The target is a Toprim domain-containing protein from Bacteroidales. Its site centres on a largely hydrophobic helical face, flanked on one side by a strand and loops near the N terminus and on the other by a helix from late in the chain.

Target sequence: MSFKGCIAPKAVTTIKRGADRLQIFEGFMDFLSWQTLNPSSTCDAIVLNSLALLPRIKEQIAGYREVESFLDNDDAGHKSFAVLKQMLPQIVDGAVRYREHKDLNEWLVAQSQLKCKQPLLPTTKRGIRR

Starting minibinder, 91 residues: MTTYTLDLSDGYRLEMIVKPKDDDYAEAEIRYIDPKGESSSLTFFILKKNLTEKLVRNMLRDALIFFSDNVGHPNRNELSIDDMKIIKTEQ

Predicted complex (target, then binder):
Amino acid sequence: MSFKGCIAPKAVTTIKRGADRLQIFEGFMDFLSWQTLNPSSTCDAIVLNSLALLPRIKEQIAGYREVESFLDNDDAGHKSFAVLKQMLPQIVDGAVRYREHKDLNEWLVAQSQLKCKQPLLPTTKRGIRR
Amino acid sequence: MTTYTLDLSDGYRLEMIVKPKDDDYAEAEIRYIDPKGESSSLTFFILKKNLTEKLVRNMLRDALIFFSDNVGHPNRNELSIDDMKIIKTEQ
Repeated sequence: MSFKGCIAPKAVTTIKRGADRLQIFEGFMDFLSWQTLNPSSTCDAIVLNSLALLPRIKEQIAGYREVESFLDNDDAGHKSFAVLKQMLPQIVDGAVRYREHKDLNEWLVAQSQLKCKQPLLPTTKRGIRR
Repeated sequence: MTTYTLDLSDGYRLEMIVKPKDDDYAEAEIRYIDPKGESSSLTFFILKKNLTEKLVRNMLRDALIFFSDNVGHPNRNELSIDDMKIIKTEQ
């Protein structure tokens, strides 16, 4: 996650939509990207902003019928999912959708590269160039 | 390039700037701007075909919660964006 002109986040962000299903994201950028991939979603959301804040959500996640996690596919994300699984054994690992990629944003970019019939051109030059 | 602008009370503003990357995807930036012109922002990738004005409004609402928690916003609990006008600008 990046901020222009601000310090690192110190708080978990909770988005309440009155739902009984919850989605947990590592960063707010991932949450925003997910919304364009699933525009009809009505789930509540928690954005951790920092994996260090994971213990703060234990009581909150217990109140949901279904919980799905969308953490990064690095060592820290995998260890954090294991902690979530201990907190809530029925939790679903949503990161399997992008297990070939570090996170949701990388996966979204890779999808565009696979589908592109013409390669992206560098912004500094135009024409036939790779 | 498309910019969505939402003027909040007391000179605060949200902007979502969408820069196309290819036929399907764009890079987006949501900026939170205070009355002095100081800004904080989030940059992310999106699927363009699903970006409606309703979704933009929802994203701006959610981003305001994020910025309120992490940067600060006056009278956050009294502010609703549901009836505010979003101005779309093409370049």

All structures here are computed models, and every binding outcome is a prediction drawn from them rather than a measurement.

The binder's fourth strand runs along target F28, M29, L32 and T36, while its first helix covers target I15, F28, F31 and Q35. A binder loop reaches target S112 and K115. Each round makes substitutions in the reference, the best design so far, which is initially the starting sequence.

Round 1 tests L42F+N50K, and carrying this pair the design is predicted to be a far weaker binder than the reference. In the fourth strand, phenylalanine 42 extends the leucine's contact with target F28 to M29 and L32. In the following loop, lysine 50 rests against target T36 but loses the asparagine's hydrogen bond to its backbone and the contact with P39. The added hydrophobic contact may not repay that loss.

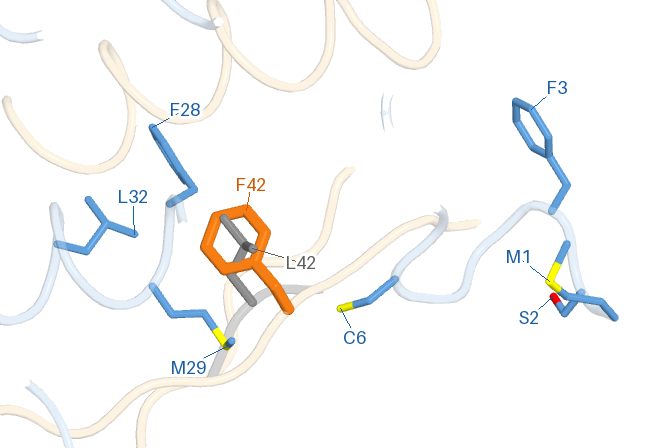
L42F beside target F3, F28, M29 and L32, with the old side chain gray, the new one orange and target residues blue. Here and below, any dashes link polar atoms that lie close in one sampled model; the description keeps to bonds found in a majority of the models.

With I30L+L55H in place in round 2, the modelled binder appears to underperform the reference by a wide margin. Binder position 30 only grazes target L32 either way. On the helix, histidine 55 touches target P39 instead of Q35 and T36, and binder F45 loses its backbone hydrogen bonds to target S33 and N105. The more polar ring may unsettle the strand nearby.

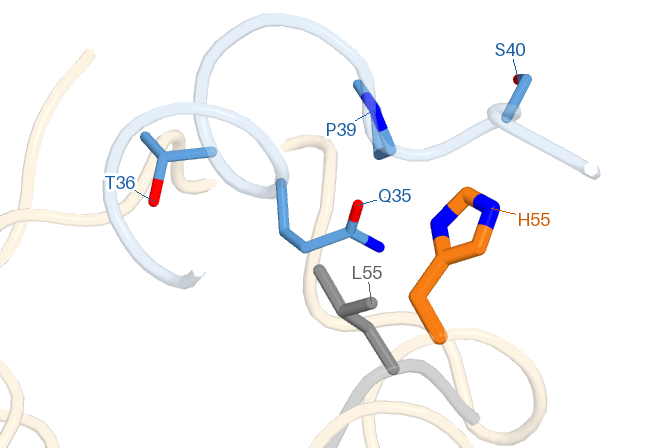
L55H with target Q35, T36, P39 and S40.

In round 3, the predicted effect of K21S+F45Y+A63R+F66Y on binding is strongly negative. No reliable complex emerges, so the new contacts are unknown. In the reference, binder F66 lies against target F3, F28 and N49, with binder A63 also near F28. A hydroxyl and a charge could suit that greasy patch poorly.

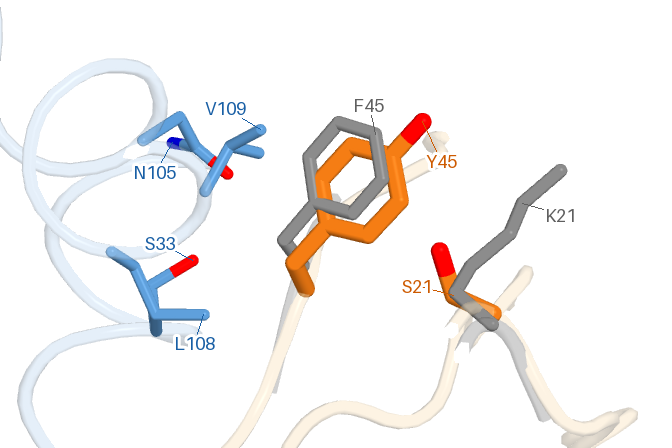
F45Y and K21S laid onto the reference pose, with target S33, N105, L108 and V109.

Relative to the reference, L55Y+M59E in round 4 makes the computed interaction much weaker. Both original helix residues cover target Q35 and T36, and the methionine also reaches L32. The variant cannot be placed with confidence, plausibly because a carboxylate is costly to bury there or because tyrosine is too bulky.

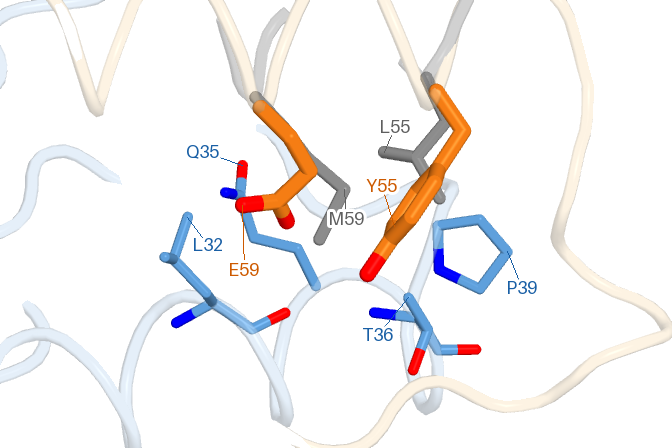
L55Y and M59E laid onto the reference pose, with target L32, Q35, T36 and P39.

If L51H+L55M is made, as in round 5, the binder is expected to bind far worse. Loop position 51 has no lasting target contact before or after. Methionine 55 merely brushes target T36, where leucine sat against Q35 and T36. Although the helix gains contacts with target F28 and T13, binder F45 again loses both backbone hydrogen bonds, which may matter more.

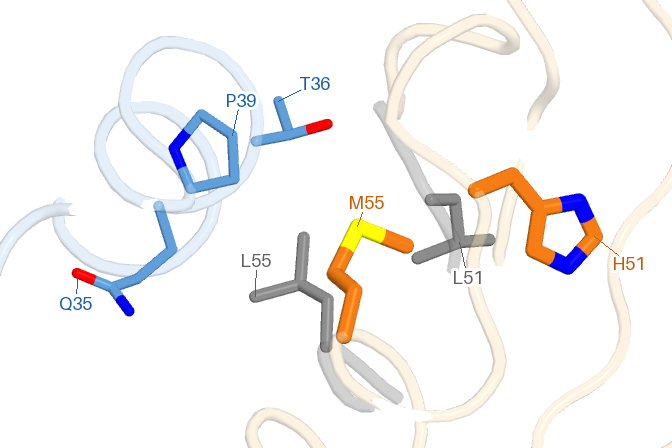
L55M and L51H with target Q35, T36 and P39.

Carrying F44Y+D69N, the round 6 design is predicted to be a weaker binder than the reference. Tyrosine 44 keeps the strand's contacts with target M29 and L32, helix position 69 stays marginal near target T13, and binder F66 loses target F3. The contacts explain little, though a hydroxyl beside two hydrophobic side chains may carry a desolvation cost.

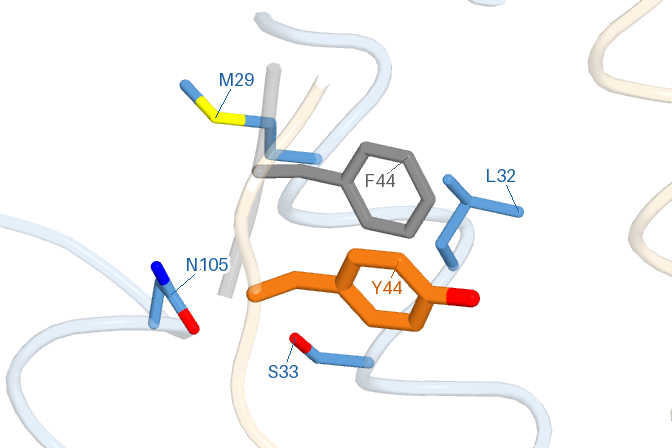
F44Y with target M29, L32, S33 and N105.

With F44L+L47I+L55F+F66L in place in round 7, the binder falls far behind the reference in the prediction. The smaller leucine 44 loses target M29, isoleucine 47 trades side-chain contact with target T36 for L108, and phenylalanine 55 loses target Q35. Leucine 66 leaves target F3 and N49 for T13, F31, L32 and V47, keeping F28. The whole binder shifts, so these new contacts need not mean a closer fit.

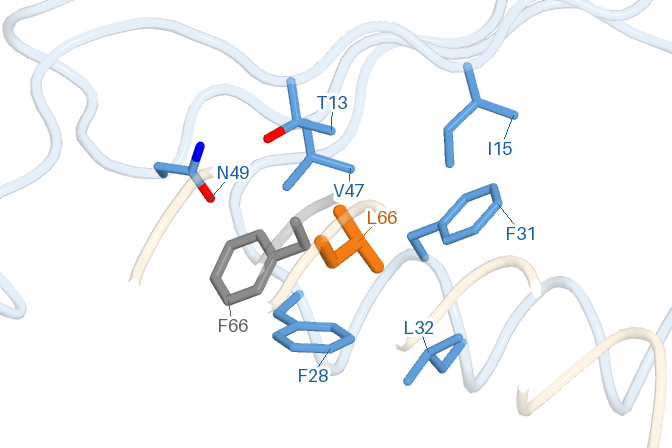
F66L among target T13, F28, F31, L32, V47 and N49.

In round 8, the computed effect of F45N+L55M+M59I+N75D is negative. Asparagine 45 preserves the strand's backbone bonds and adds a hydrogen bond to target N105, but gives up the ring's packing against N105 and V109. Methionine 55 moves from target T36 to P39, and position 75 remains off the interface. Isoleucine 59 scarcely reaches target L32 and T36, suggesting that its β-branched shape fills the space less well than methionine.

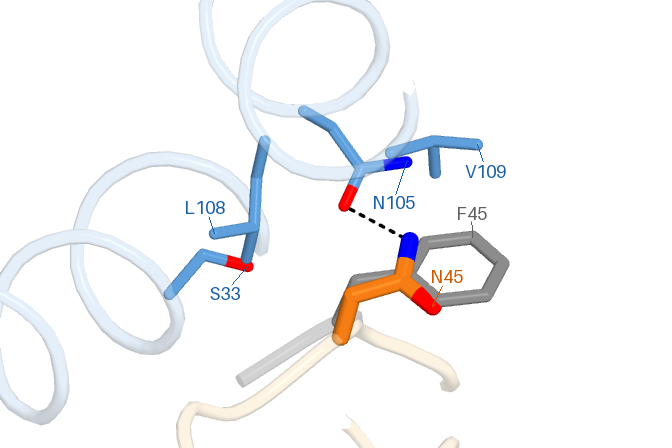
F45N with target S33, N105, L108 and V109.

Relative to the reference, F45A+L47W in round 9 makes the predicted interaction stronger. Tryptophan 47 retains the backbone bond to target T36 and the contacts with T36 and L37, while its broad indole extends to target L108, Q111 and S112. Alanine 45 sheds the phenyl ring's contacts but keeps both backbone bonds, and binder Y25 loses target S112. Bridging two helical parts of the target is a plausible source of the gain, although neither substitution is tested alone. Both pass into the new reference.

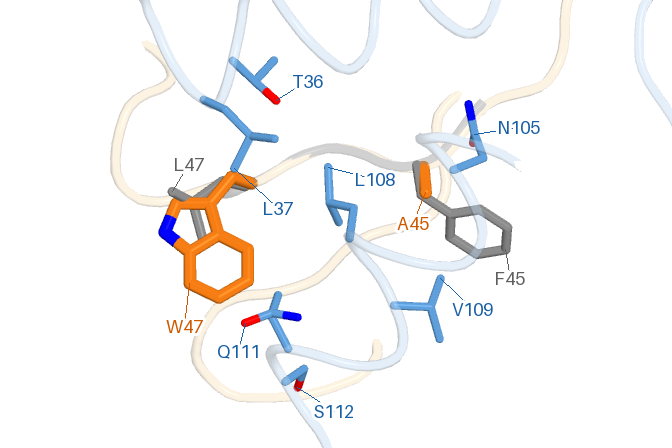
L47W and F45A with target T36, L37, N105, L108, Q111 and S112.

If D24Q+I30F+F44W+I46Y is made, as in round 10, the binder is expected to bind much worse. The model finds no dependable arrangement. Binder F44 already meets target M29 and L32, and binder I46 meets T36, so enlarging both along with position 30 may overcrowd the sheet's face.

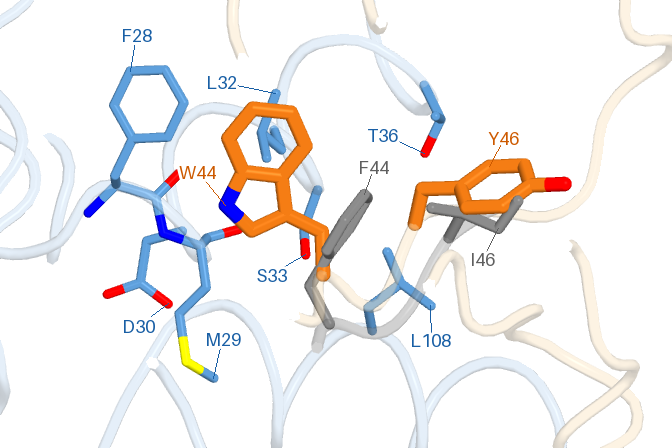
F44W and I46Y laid onto the reference pose, with target F28, M29, L32, S33 and T36.

Carrying A45I+D62F in round 11, the design is predicted to be a far weaker binder. In the reference, helix residue D62 touches target I15 and F31 and forms a salt bridge with target R17, which phenylalanine cannot make. Isoleucine also adds bulk where the strand bonds to target S33 and N105. The variant's placement is too uncertain to separate these possible costs.

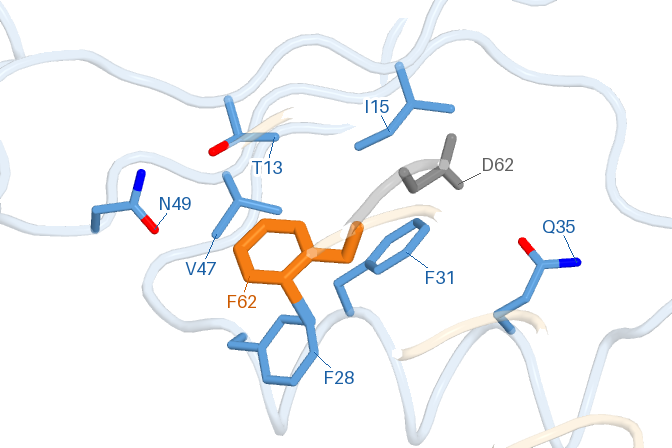
D62F with target I15, F28, F31 and Q35.

With A63D+V71W in place in round 12, the modelled binder appears to trail the reference badly. The two small helix residues being replaced sit at the fringes of target F28 and F3, respectively. A charge beside one aromatic ring and a large indole beside the other could both be disruptive, but no trustworthy pose is available to show it.

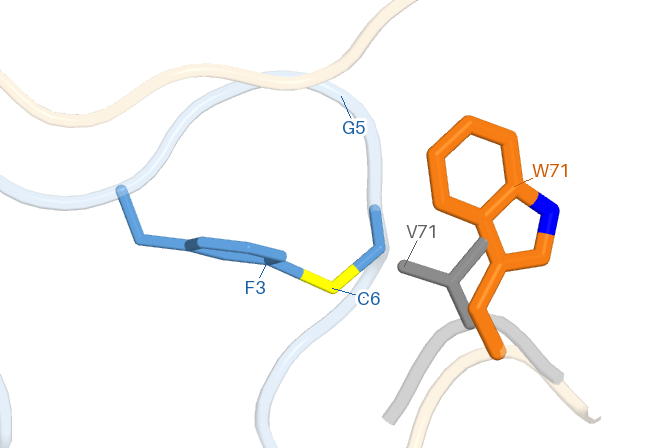
V71W laid onto the reference pose, with target F3, G5 and C6.

In round 13, the predicted effect of F66M+D69P is strongly negative. Methionine 66 retains target F28 and N49 but exchanges F3 for P9, and proline 69 loses the aspartate's faint contacts with target V12 and T13. Either the missing aromatic ring or proline's interruption of helical hydrogen bonding could be responsible.

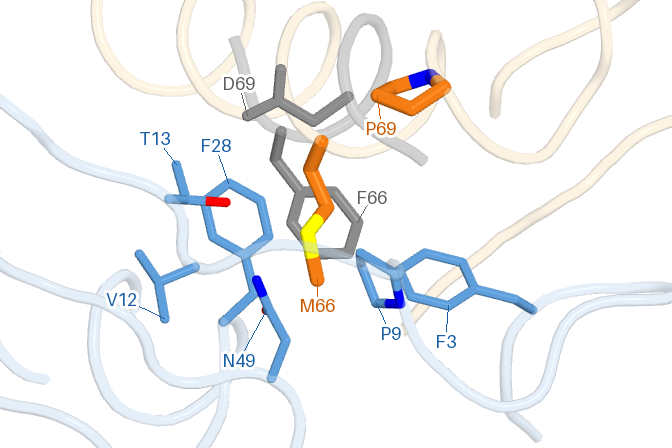
F66M and D69P with target F3, P9, V12, T13, F28 and N49.

Relative to the reference, D24F+D34N+S40N+M59L in round 14 makes the computed interaction stronger. Loop residue D24, which by now only skims target K115, becomes a phenylalanine lying against S112, K115 and C116. A ring can plausibly use the lysine's hydrocarbon stem and the nonpolar cysteine. Leucine 59 keeps target L32 and T36 and picks up Q35 as binder L55 releases it. Asparagine 40 loosens contact with target F3 and G5, and position 34 stays clear of the target. The credit cannot be divided, and all four substitutions enter the reference.

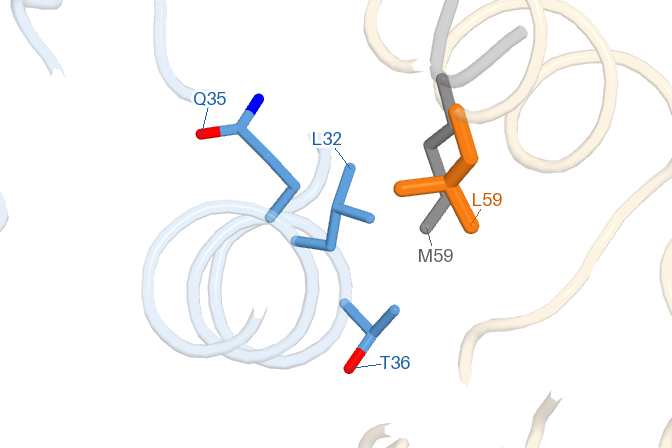
M59L with target L32, Q35 and T36.

If N40H+F44Y+L55M+A63G is made, as in round 15, the binder is expected to bind worse. Histidine 40 loses light contacts with the target's N-terminal loop, tyrosine 44 keeps target M29 and L32, and methionine 55 adds target Q35. These changes offer no clear cause. The hydroxyl may again be unwelcome, and glycine 63 may destabilize the helix.

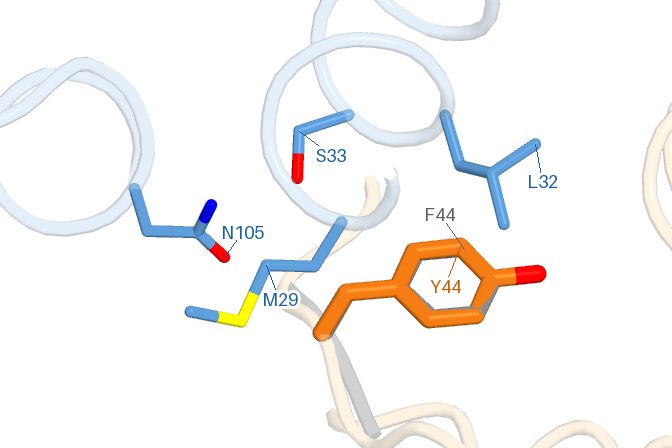
F44Y beside target M29, L32, S33 and N105.

Carrying F44H+L59I, the round 16 design is predicted to bind far more weakly than the reference. The smaller, more polar histidine 44 loses target M29, and isoleucine 59 makes only glancing contacts, as in round 8. Binder D22 and F24 also lose target S112, which suggests that poor packing around target L32 is felt at the edge of the interface.

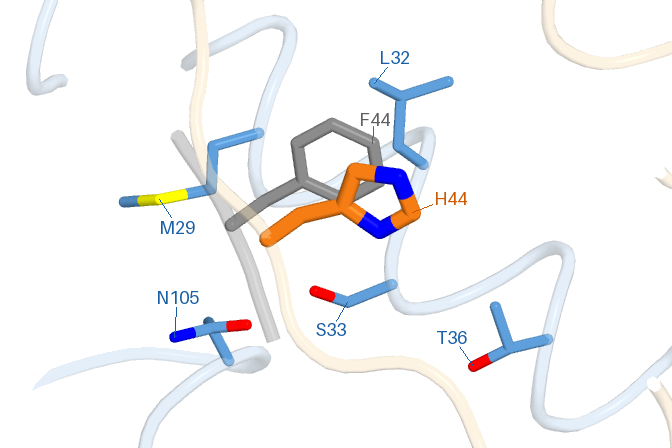
F44H with target M29, L32, S33, T36 and N105.

With A45L+L55I in place in round 17, the modelled binder appears to fall far short of the reference. Leucine 45 keeps the backbone bond to target S33 but loses the one to N105, with no packing in return. Isoleucine 55 holds target P39 and loses T36. Both residues remain hydrophobic, so shape is the likelier problem.

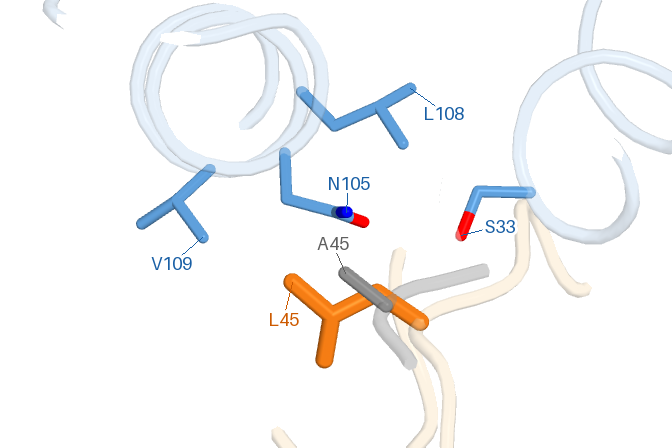
A45L with target S33, N105, L108 and V109.

In round 18, the computed effect of F24L+L42K+N50A+I65M is strongly negative. Leucine 24 retains only target K115, lysine 42 leaves target F3 and F28 for M29, and alanine 50 cannot make the side-chain bond to the target T36 backbone. Methionine 65 adds target T13, and other binder residues take up F3, but these gains apparently do not compensate.

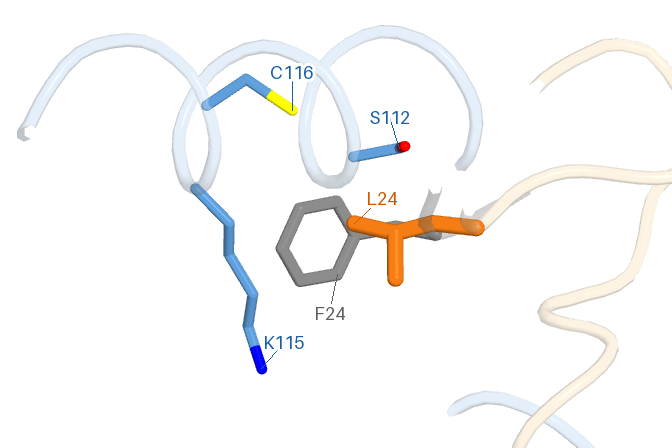
F24L with target S112, K115 and C116.

Relative to the reference, Y25F+L42Y+I65V+V71A in round 19 makes the predicted interaction much weaker. Third-strand residue 25 loses target L108 and V109, tyrosine 42 swaps target F3 for M29, and alanine 71 also loses F3. Valine 65 keeps target I15. With binder D22 and F24 releasing target S112 as well, both flanks of the interface seem to loosen.

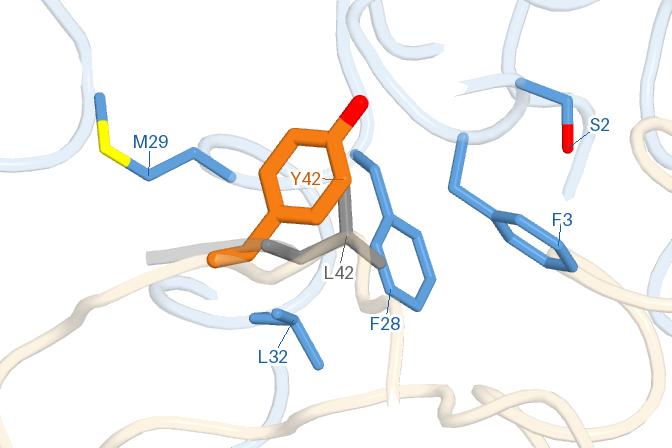
L42Y with target S2, F3, F28, M29 and L32.

The best design overall is that of round 14, which carries D24F+D34N+S40N+F45A+L47W+M59L and is predicted to bind far better than the start.

Final sequence: MTTYTLDLSDGYRLEMIVKPKDDFYAEAEIRYINPKGESNSLTFAIWKKNLTEKLVRNLLRDALIFFSDNVGHPNRNELSIDDMKIIKTEQ

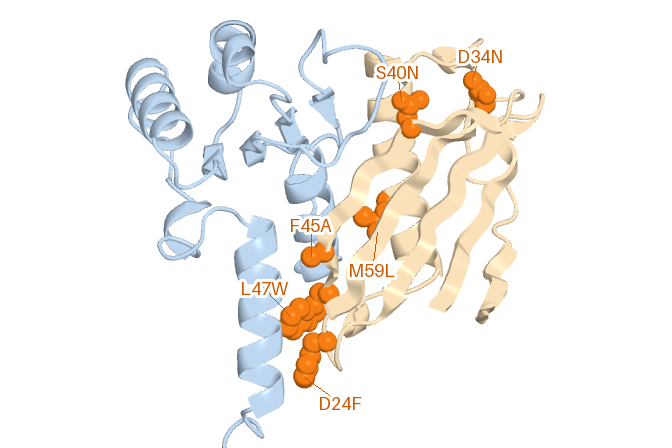
The final complex, with the target pale blue, the binder pale orange and side chains that differ from the start as orange spheres.

Because every round combines substitutions, preferences at single positions are inferences. The predictions favor a binder strand whose backbone bonds to target S33 and N105 from position 45, and to target T36 from position 47. Alanine suffices at 45 when paired with a tryptophan at 47 that spans from target L37 to L108 and S112. They also favor phenylalanine at binder position 24, against target S112, K115 and C116.

On the hydrophobic face, the preferred binder has F44 over target M29 and L32, leucines at 55 and 59 around target T36, and L42 and F66 against target F3 and F28. It keeps polar groups where they have partners, with binder D62 at target R17, binder N50 at the target T36 backbone and binder D22 at target S112. The predictions disfavor combinations that bring charges or hydroxyls onto the hydrophobic face, resize the side chains at 42 or 44, replace leucine 55, put isoleucine at 59, or introduce proline or glycine into the binder's helix.